Side-chain replacements in a minibinder against a GNAT family N-acetyltransferase

The target was a GNAT family N-acetyltransferase from Bacillales.

Target sequence: MEEYYTEEHQSQKIITSKADMMEDRRYSFVVCHKEDDRIIGSIGLSFVVRGPLQSCMIGFDLDQAYNGKGYMTEAVKQVVRYAFDELKFHRIVGEASPRNPGSIRVLEKAGFHKEGISRSNVKINGEWEDHQVLAIINPSEDI

Starting binder sequence: SPSRRSSVELSFGDDAARFDEFMRLLSEKIEALKKAARDDAAARRRARELRDRIAERFGLSPRLVDSLARWLARNPGARAALRRYFHILVID

The two are predicted to dock like this:
């Protein structure tokens, strides 16, 4: 599944607007462990909504060999700082399965707060699953 | 504790042409690495040349370029996640 925004820049006005969305649609961060120069995971910002919302969603993935050592927490903090300071987001949302308490702990340690449960959010292995919703708010008034 | 550090080593921002060049060179290196695995000496030289060119052109260590190429080769879906706002975070 490639890019659902990359295909259709047909009219001049639509092309200009769609190009702006594509450039501001996703931000990808590849996490490298300096000591061994290994790529150990990634972080993405997606579902960008501008205007009065200035919001995006964060997701991340870490090689299991590096779990529980604070690497992803530090990486998430850096991405949040970049998102607030450089990308001017006001709000970042993370959703995590209750079956992945490590992701919830990473988000909480990075400063996210729980906002509730998104009930029956996604179907996994034939079962509809709830997701924990967490968010972090930009303390800066510059937005 | 403050023992962890991170930094952004590479960012393309609004420079779409620079990002497109980066991805093109990385793709060529990945293909050269695949050929080099078949004991192809010319492909090994090409992979080293691309590593060094990418490192110099984009201000990366050659070792990091190799790690990124191997990671993308093993994770085809990760290529689709890369966009113009691609960054490398380095953690101590």
């Amino acid at each position: 599944m490639e890019e659902y925004y990359t295909e259709e820049h047909q009219s001049q006005k639509i092309i200009t607007s769609k190009a702006d969305m594509m450039e501001d649609r996703r931000y990808s961060f590849v996490v490298c462990h300096k000591e061994d120069d290994r790529i150990i995971g990634s972080i993405g910002l997606s579902f960008v909504v501008r205007g009065p919302l200035q919001s995006c969603m964060i997701g991340f993935d870490l090689d299991q060999a590096y779990n529980g050592k604070g690497y992803m927490t530090e990486a998430v903090k850096q991405v949040v700082r970049y998102a607030f300071d450089e990308l001017k987001f006001h709000r970042i949302v993370g959703e995590a399965s209750p079956r992945n308490p490590g992701s919830i702990r990473v988000l909480e340690k990075a400063g996210f707060h729980k906002e509730g449960i998104s009930r029956s959010n996604v179907k996994i292995n034939g079962e509809w699953e709830d997701h924990q919703v967490l968010a972090i708010i930009n303390p800066s008034e510059d937005i | 504790s403050p023992s962890r550090r991170s930094s952004v080593e590479l960012s393309f921002g609004d420079d779409a042409a620079r990002f497109d060049e980066f991805m093109r060179l990385l793709s060529e290196k990945i293909e050269a690495l695949k050929k080099a695995a078949r004991d192809d000496a010319a492909a090994r030289r090409r992979a080293r040349e691309l590593r060094d060119r990418i490192a110099e052109r984009f201000g990366l260590s050659p070792r990091l370029v190799d790690s990124l190429a191997r990671w993308l080769a093993r994770n085809p879906g990760a290529r689709a996640a890369l966009r113009r706002y691609f960054h490398i975070l380095v953690i101590d």

All structures and binding effects described here were computed, and none was measured.

The first step made R5I and L89F in the starting binder, the initial baseline. R5 had only grazed target E74, while L89, in the second strand, paired its backbone with target V30 and C32 and lay against A75 and Q78. The variant was less likely to bind, by the model, and had no reliable pose. A phenyl ring may have crowded the site, although R5I could also have been responsible.

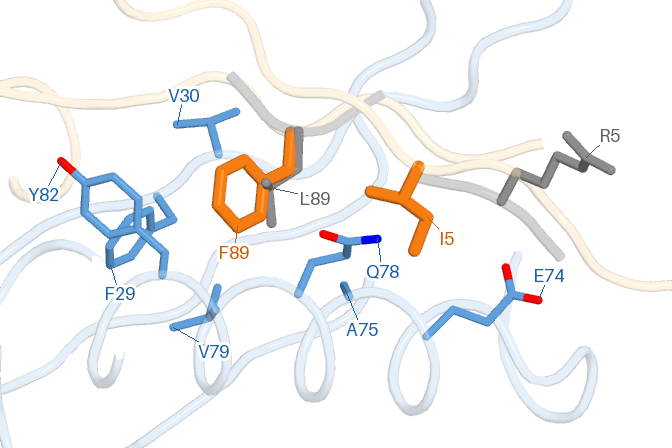
L89F and R5I near target F29, E74, A75 and Q78, with old side chains gray, new ones orange and target residues blue. Each close-up shows one of several predicted models, with close polar atoms joined by dashes; the text goes by what most predictions agree on, which may be fewer bonds.

The second step combined S67H, I88L and L89R. S67, in the third helix, had hydrogen-bonded to the backbone of target D37, I88 had brushed target V30 and C32, and L89 sat as before. The combination was computed to be strongly unfavorable. No dependable complex emerged, perhaps because arginine brought a charge into a largely nonpolar site.

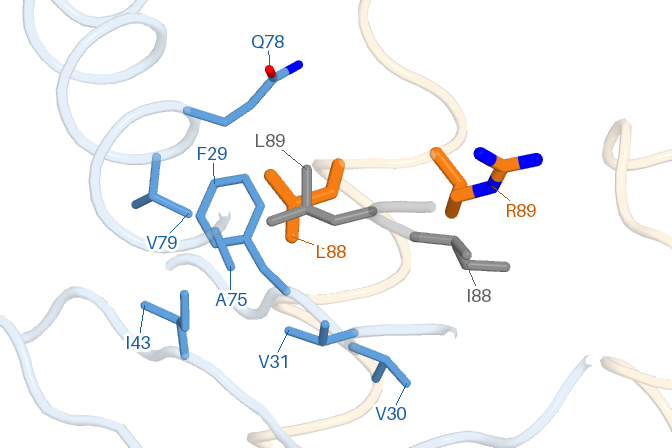
L89R and I88L beside target F29, V30, V31 and A75.

Next came D14E and L64Y. Loop residue D14 had been close to the like-charged target E23, and L64, in the third helix, had rested on target C32. The pair was predicted to destabilize the complex greatly, leaving its geometry uncertain. Glutamate kept the negative charge, and tyrosine may have been hard to accommodate.

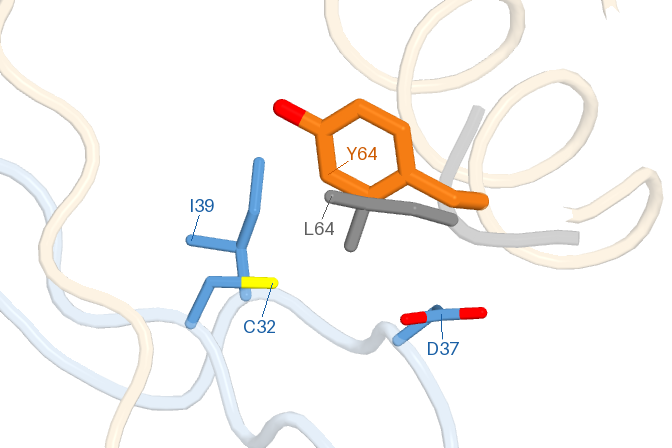
L64Y with target C32, D37 and I39.

The fourth step made A80V, at a helical position with no steady contact, and D92G, at the C-terminus, which skimmed target H33, K34 and Y71. Binding became less likely, by the model, and the binder could not be placed with confidence. Such marginal contacts did not explain the loss.

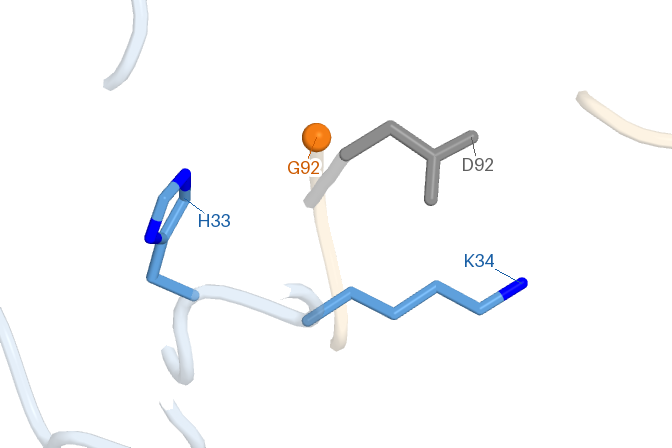
D92G next to target H33 and K34.

A80R, R84F and F86V followed. A80 lacked a steady partner, whereas loop residues R84 and F86 formed a salt bridge with target E23 and covered target V30, respectively. These replacements were computed to be unfavorable and gave no trustworthy pose. Losing the charge pair or shrinking the hydrophobic cover could each have contributed.

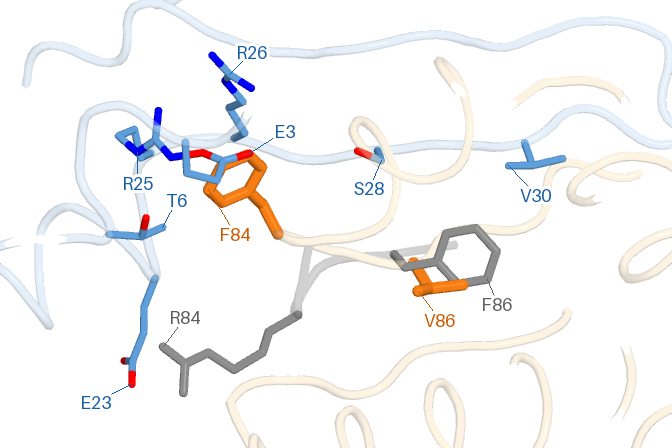
R84F and F86V among target E23, R26, S28 and V30.

The sixth step introduced A78F and Y85N. A78, in the fourth helix, had made no lasting contact, while Y85 had leaned on target E23 and shared a backbone hydrogen bond with S28. The variant was far more likely to bind, by the model, and became the baseline. F78 lay across target S28, V30 and S42, and N85 hydrogen-bonded to the backbone of target E23 and R26 while contacting Y27. The ring probably filled vacant space over the target's strands as the small amide anchored the adjoining loop, but their contributions were not separated.

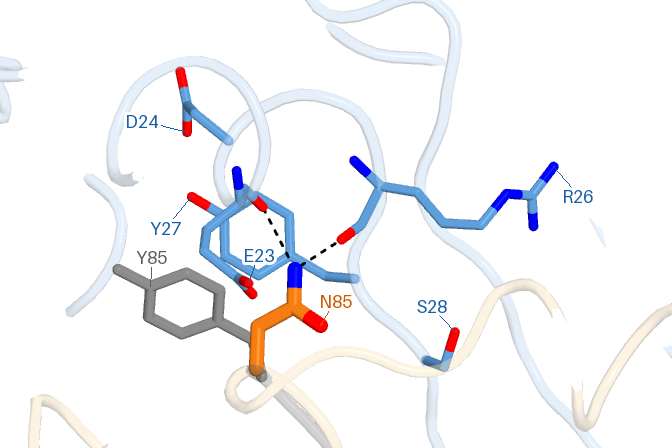
Y85N with target E23, R26, Y27 and S28.

V90A then shortened a second-strand residue that rested against target K34. It was predicted to stabilize the complex and was carried forward. Alanine still touched K34, while binder S67 regained a hydrogen bond to the target D37 backbone that the previous step had removed, and binder R84 lost its salt bridge. The smaller side chain may have let the strand settle more comfortably.

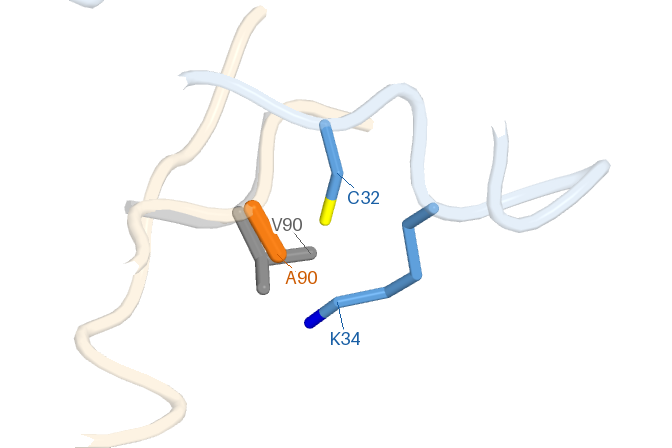
V90A beside target C32 and K34.

The eighth step, R5L, replaced the N-terminal arginine that lightly touched target E74. The computed effect was unfavorable. Leucine reached target Q78, but neighboring binder R4 lost its hold on target K69, Y71 and E74. The new hydrophobic contact apparently came at the cost of displacing the N-terminal segment.

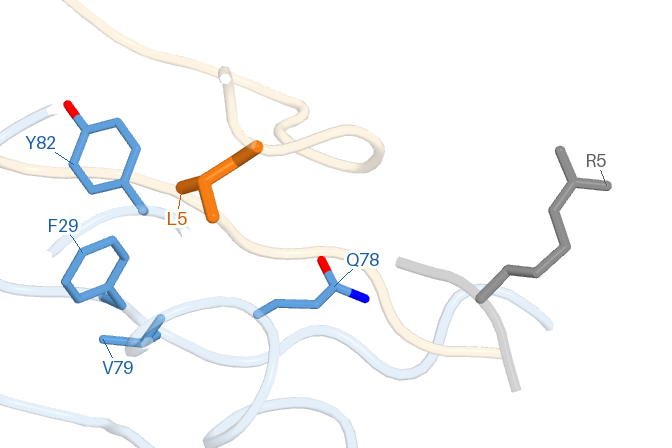
R5L near target F29, Q78, V79 and Y82.

V8A, L64M and F78L were tested together. V8 had grazed target Q78, L64 had contacted target C32 and D37, and F78 had covered target S28, V30 and S42. A large destabilization of the complex was predicted. M64 kept the same partners, but A8 had none, L78 scarcely reached the surface the ring had covered, and binder R4 again let go. This was consistent with a need for a broad side chain at position 78, without proving it.

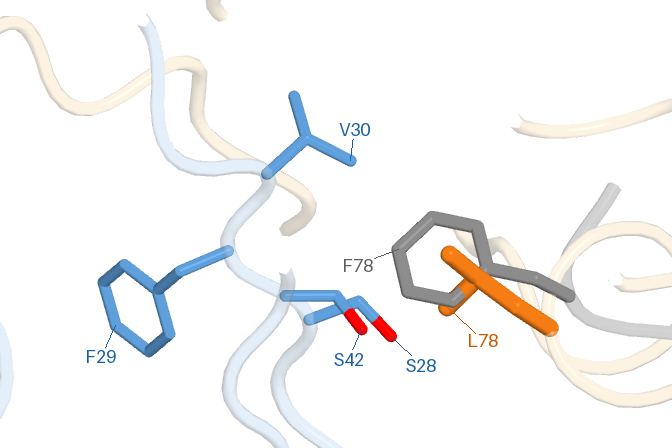
F78L over target S28, F29, V30 and S42.

The tenth step comprised L64F, H87N and I91A. L64 lay on target C32 and D37. H87 and I91 both paired with the target's strand, their side chains meeting target F29 and Y82, and target Y71, E74 and A75, respectively. The variant was much less likely to bind, by the model, and adopted no convincing pose. Shrinking both strand residues plausibly stripped away the packing that supported their backbone hydrogen bonds.

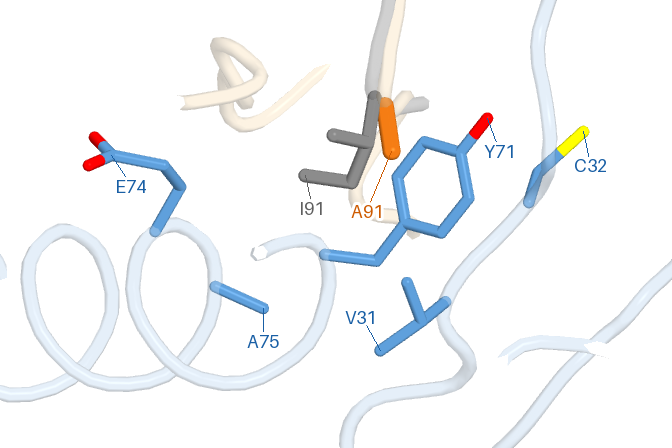
I91A with target V31, Y71, E74 and A75.

L64A, A81Q and H87I came next. L64 and H87 had the contacts just described, with H87 also hydrogen-bonded to target Y82, and A81, in the fourth helix, just reached target R26. The set was computed to be favorable and formed the new baseline. A64 largely withdrew from the target, Q81 settled against R26, and I87 kept the strand pairing and both aromatic partners while giving up the bond to Y82. Isoleucine suits strands and nonpolar surfaces, which may have helped, though no replacement was isolated.

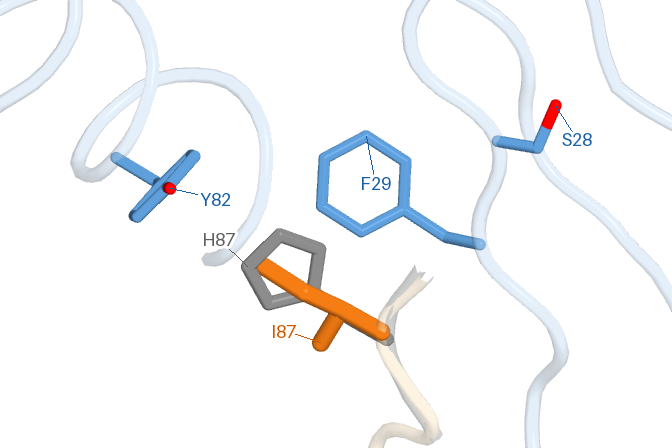
H87I facing target S28, F29 and Y82.

The twelfth step was S67K alone. The serine had nestled against target R38 and hydrogen-bonded to the backbone of I39. Lysine was predicted to destabilize the complex severely, and no reliable arrangement was found. A long cationic chain was probably a poor substitute for a small hydroxyl so close to the target's backbone and an arginine.

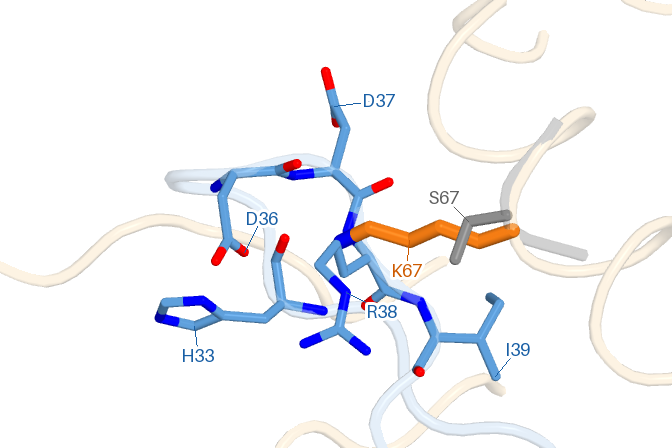
S67K alongside target D37, R38 and I39.

P2N, L68A and R83K were then combined. P2 had brushed target K69, L68 in the third helix had contacted target I39, and loop residue R83 had lain against target E23. By the model, binding was far less likely, with the pose unresolved. Because lysine preserved the charge, lost hydrophobic bulk at position 68 was a plausible, unconfirmed cause.

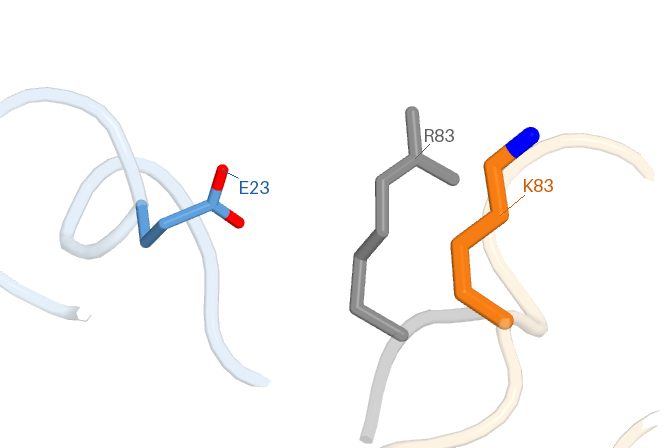
R83K near target E23.

The fourteenth step made S6A, A64L and I91V. S6, in the first strand, had hydrogen-bonded to target E74 and touched Q78, A64 had grazed target C32 and D37, and I91 had contacted target V31, Y71 and E74. The computed effect was essentially neutral, and the baseline was kept. A6 and V91 both lost E74, although V91 held its other partners and strand pairing, and L64 met target C32, R38 and I39. Gains and losses may have cancelled.

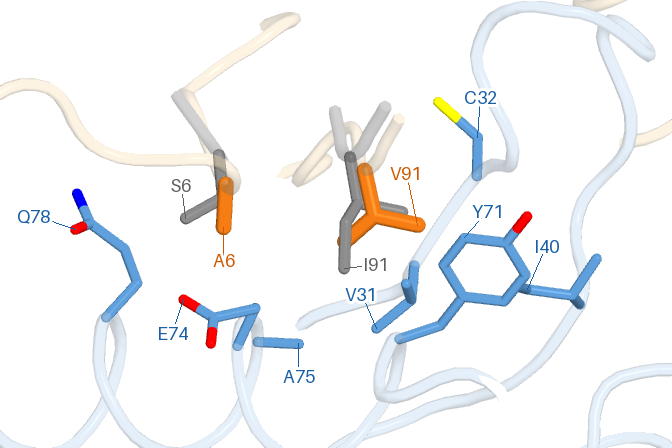
I91V and S6A with target V31, Y71, E74 and Q78.

R5Q and A64E altered two residues in only faint contact, the first with target E74 and the second with target C32 and D37. The result was computed to be highly unfavorable. Q5 had no steady partner, binder S6 lost E74, and E64 pressed against C32 and D37. Repulsion between the carboxylates of E64 and D37 was a likely contributor.

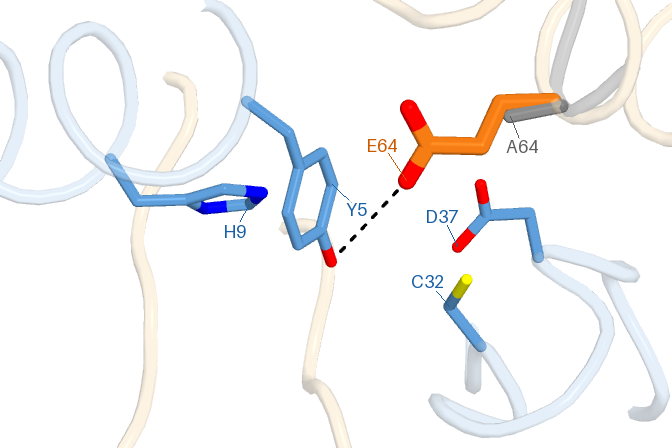
A64E near target C32 and D37.

The sixteenth step placed aromatic rings through A64Y and A90F, where the alanines had skimmed target C32 and D37 and rested on target K34, respectively. The complex was predicted to be greatly destabilized. Y64 contacted target C32 and I39, and F90 contacted C32 and K34, but binder R4 lost its contacts. Two bulky groups around C32 may have levered the binder out of position.

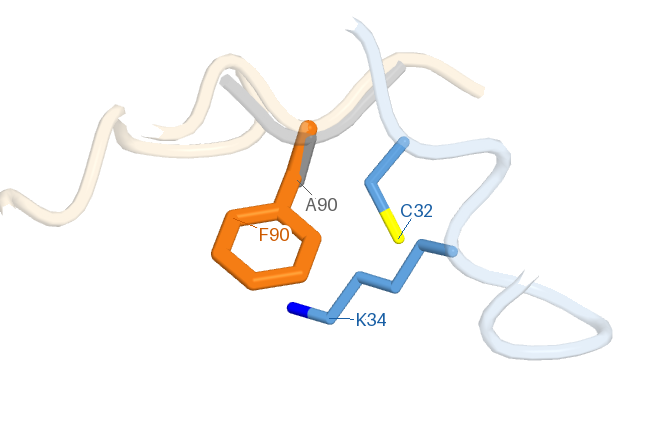
A90F beside target C32 and K34.

S7A, R84Y and I91H followed. S7 had lightly touched target Q78, R84 had lain on target E23, and I91 had paired with the target's strand amid V31, Y71 and E74. This variant was much less likely to bind, by the model, and lacked a credible pose. Polar histidine may have fitted poorly where isoleucine had been enclosed, though the other replacements could not be excluded.

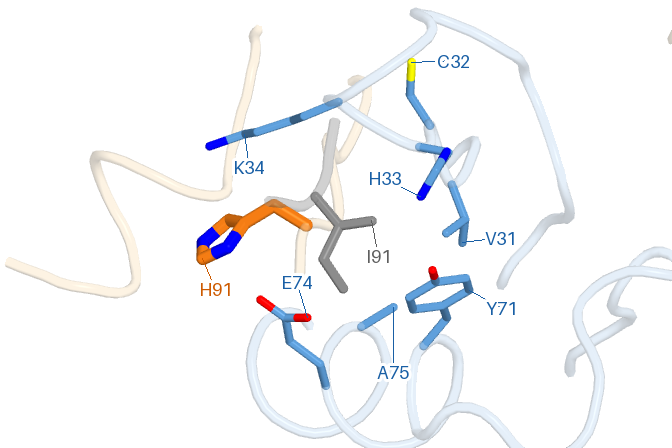
I91H among target V31, Y71, E74 and A75.

The eighteenth step paired R4E with L68F. R4 had hydrogen-bonded to the backbone of target K69 and contacted G70, Y71 and E74, while L68 had touched target I39. The pair was computed to be unfavorable. F68 added target V30, but E4 made no steady contact, binder S6 lost target E74, and binder W71 lost V30. Reversing the charge near E74 probably released the N-terminal segment.

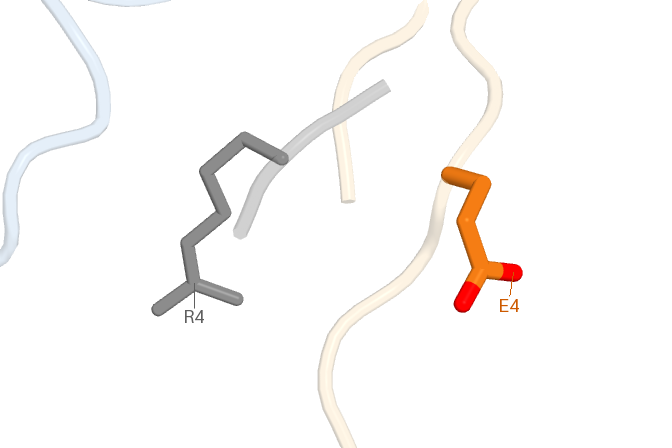
R4E in the binder's N-terminal loop.

V8H, N85K and I88M made up the next step. V8 had grazed target Q78, N85 had hydrogen-bonded to the backbone of target E23 and R26, and I88 had rested on target V30. The prediction was a marked destabilization of the complex. H8 had no steady partner, K85 retained only target Y27, M88 shifted to target C32, and binder R4 detached. Lysine presumably could not reproduce the short-range hydrogen bonding of asparagine.

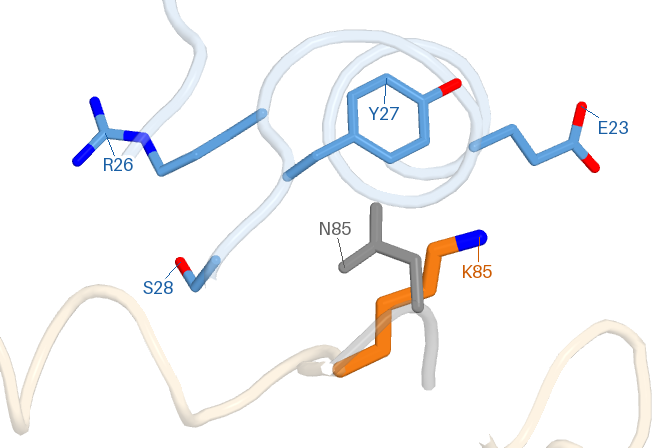
N85K with target E23, R26, Y27 and S28.

The best design was therefore the baseline from the eleventh step, carrying L64A, A78F, A81Q, Y85N, H87I and V90A. Its interface was modelled with confidence, and it was predicted to be far more likely to bind than the starting design.

Final binder sequence: SPSRRSSVELSFGDDAARFDEFMRLLSEKIEALKKAARDDAAARRRARELRDRIAERFGLSPRAVDSLARWLARNPGFRAQLRRNFIILAID

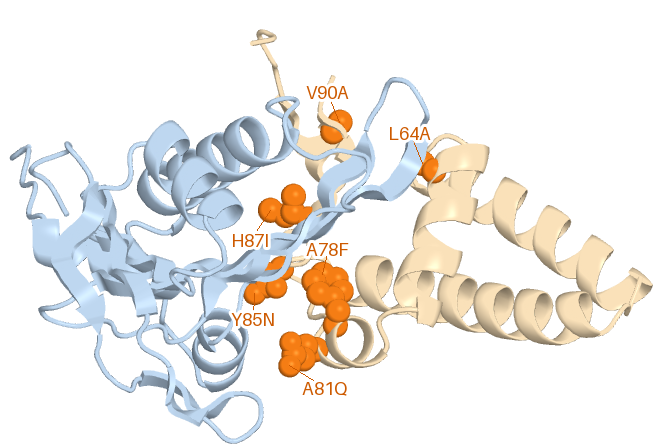
The final complex, with the target pale blue, the binder pale orange and side chains that differ from the start as orange spheres.

Overall, the predictions favored a binder strand paired with the backbone of target S28, V30, C32 and K34, with aliphatic side chains at binder positions 87, 89 and 91 facing target F29, V31, Y71 and Y82, and a small residue at 90. They favored aromatic cover of target V30 and S42 by binder F78 and W71, asparagine at 85 for the backbone of target E23 and R26, serine at 67 beside target R38 and I39, and arginine at 4 near target K69 and E74. Position 64 appeared to tolerate alanine or leucine. The predictions disfavored lysine at 67, leucine at 5 and, on evidence from combined replacements, acidic residues at 4 or 64, aromatic bulk around target C32, and polar or charged side chains at 89 and 91.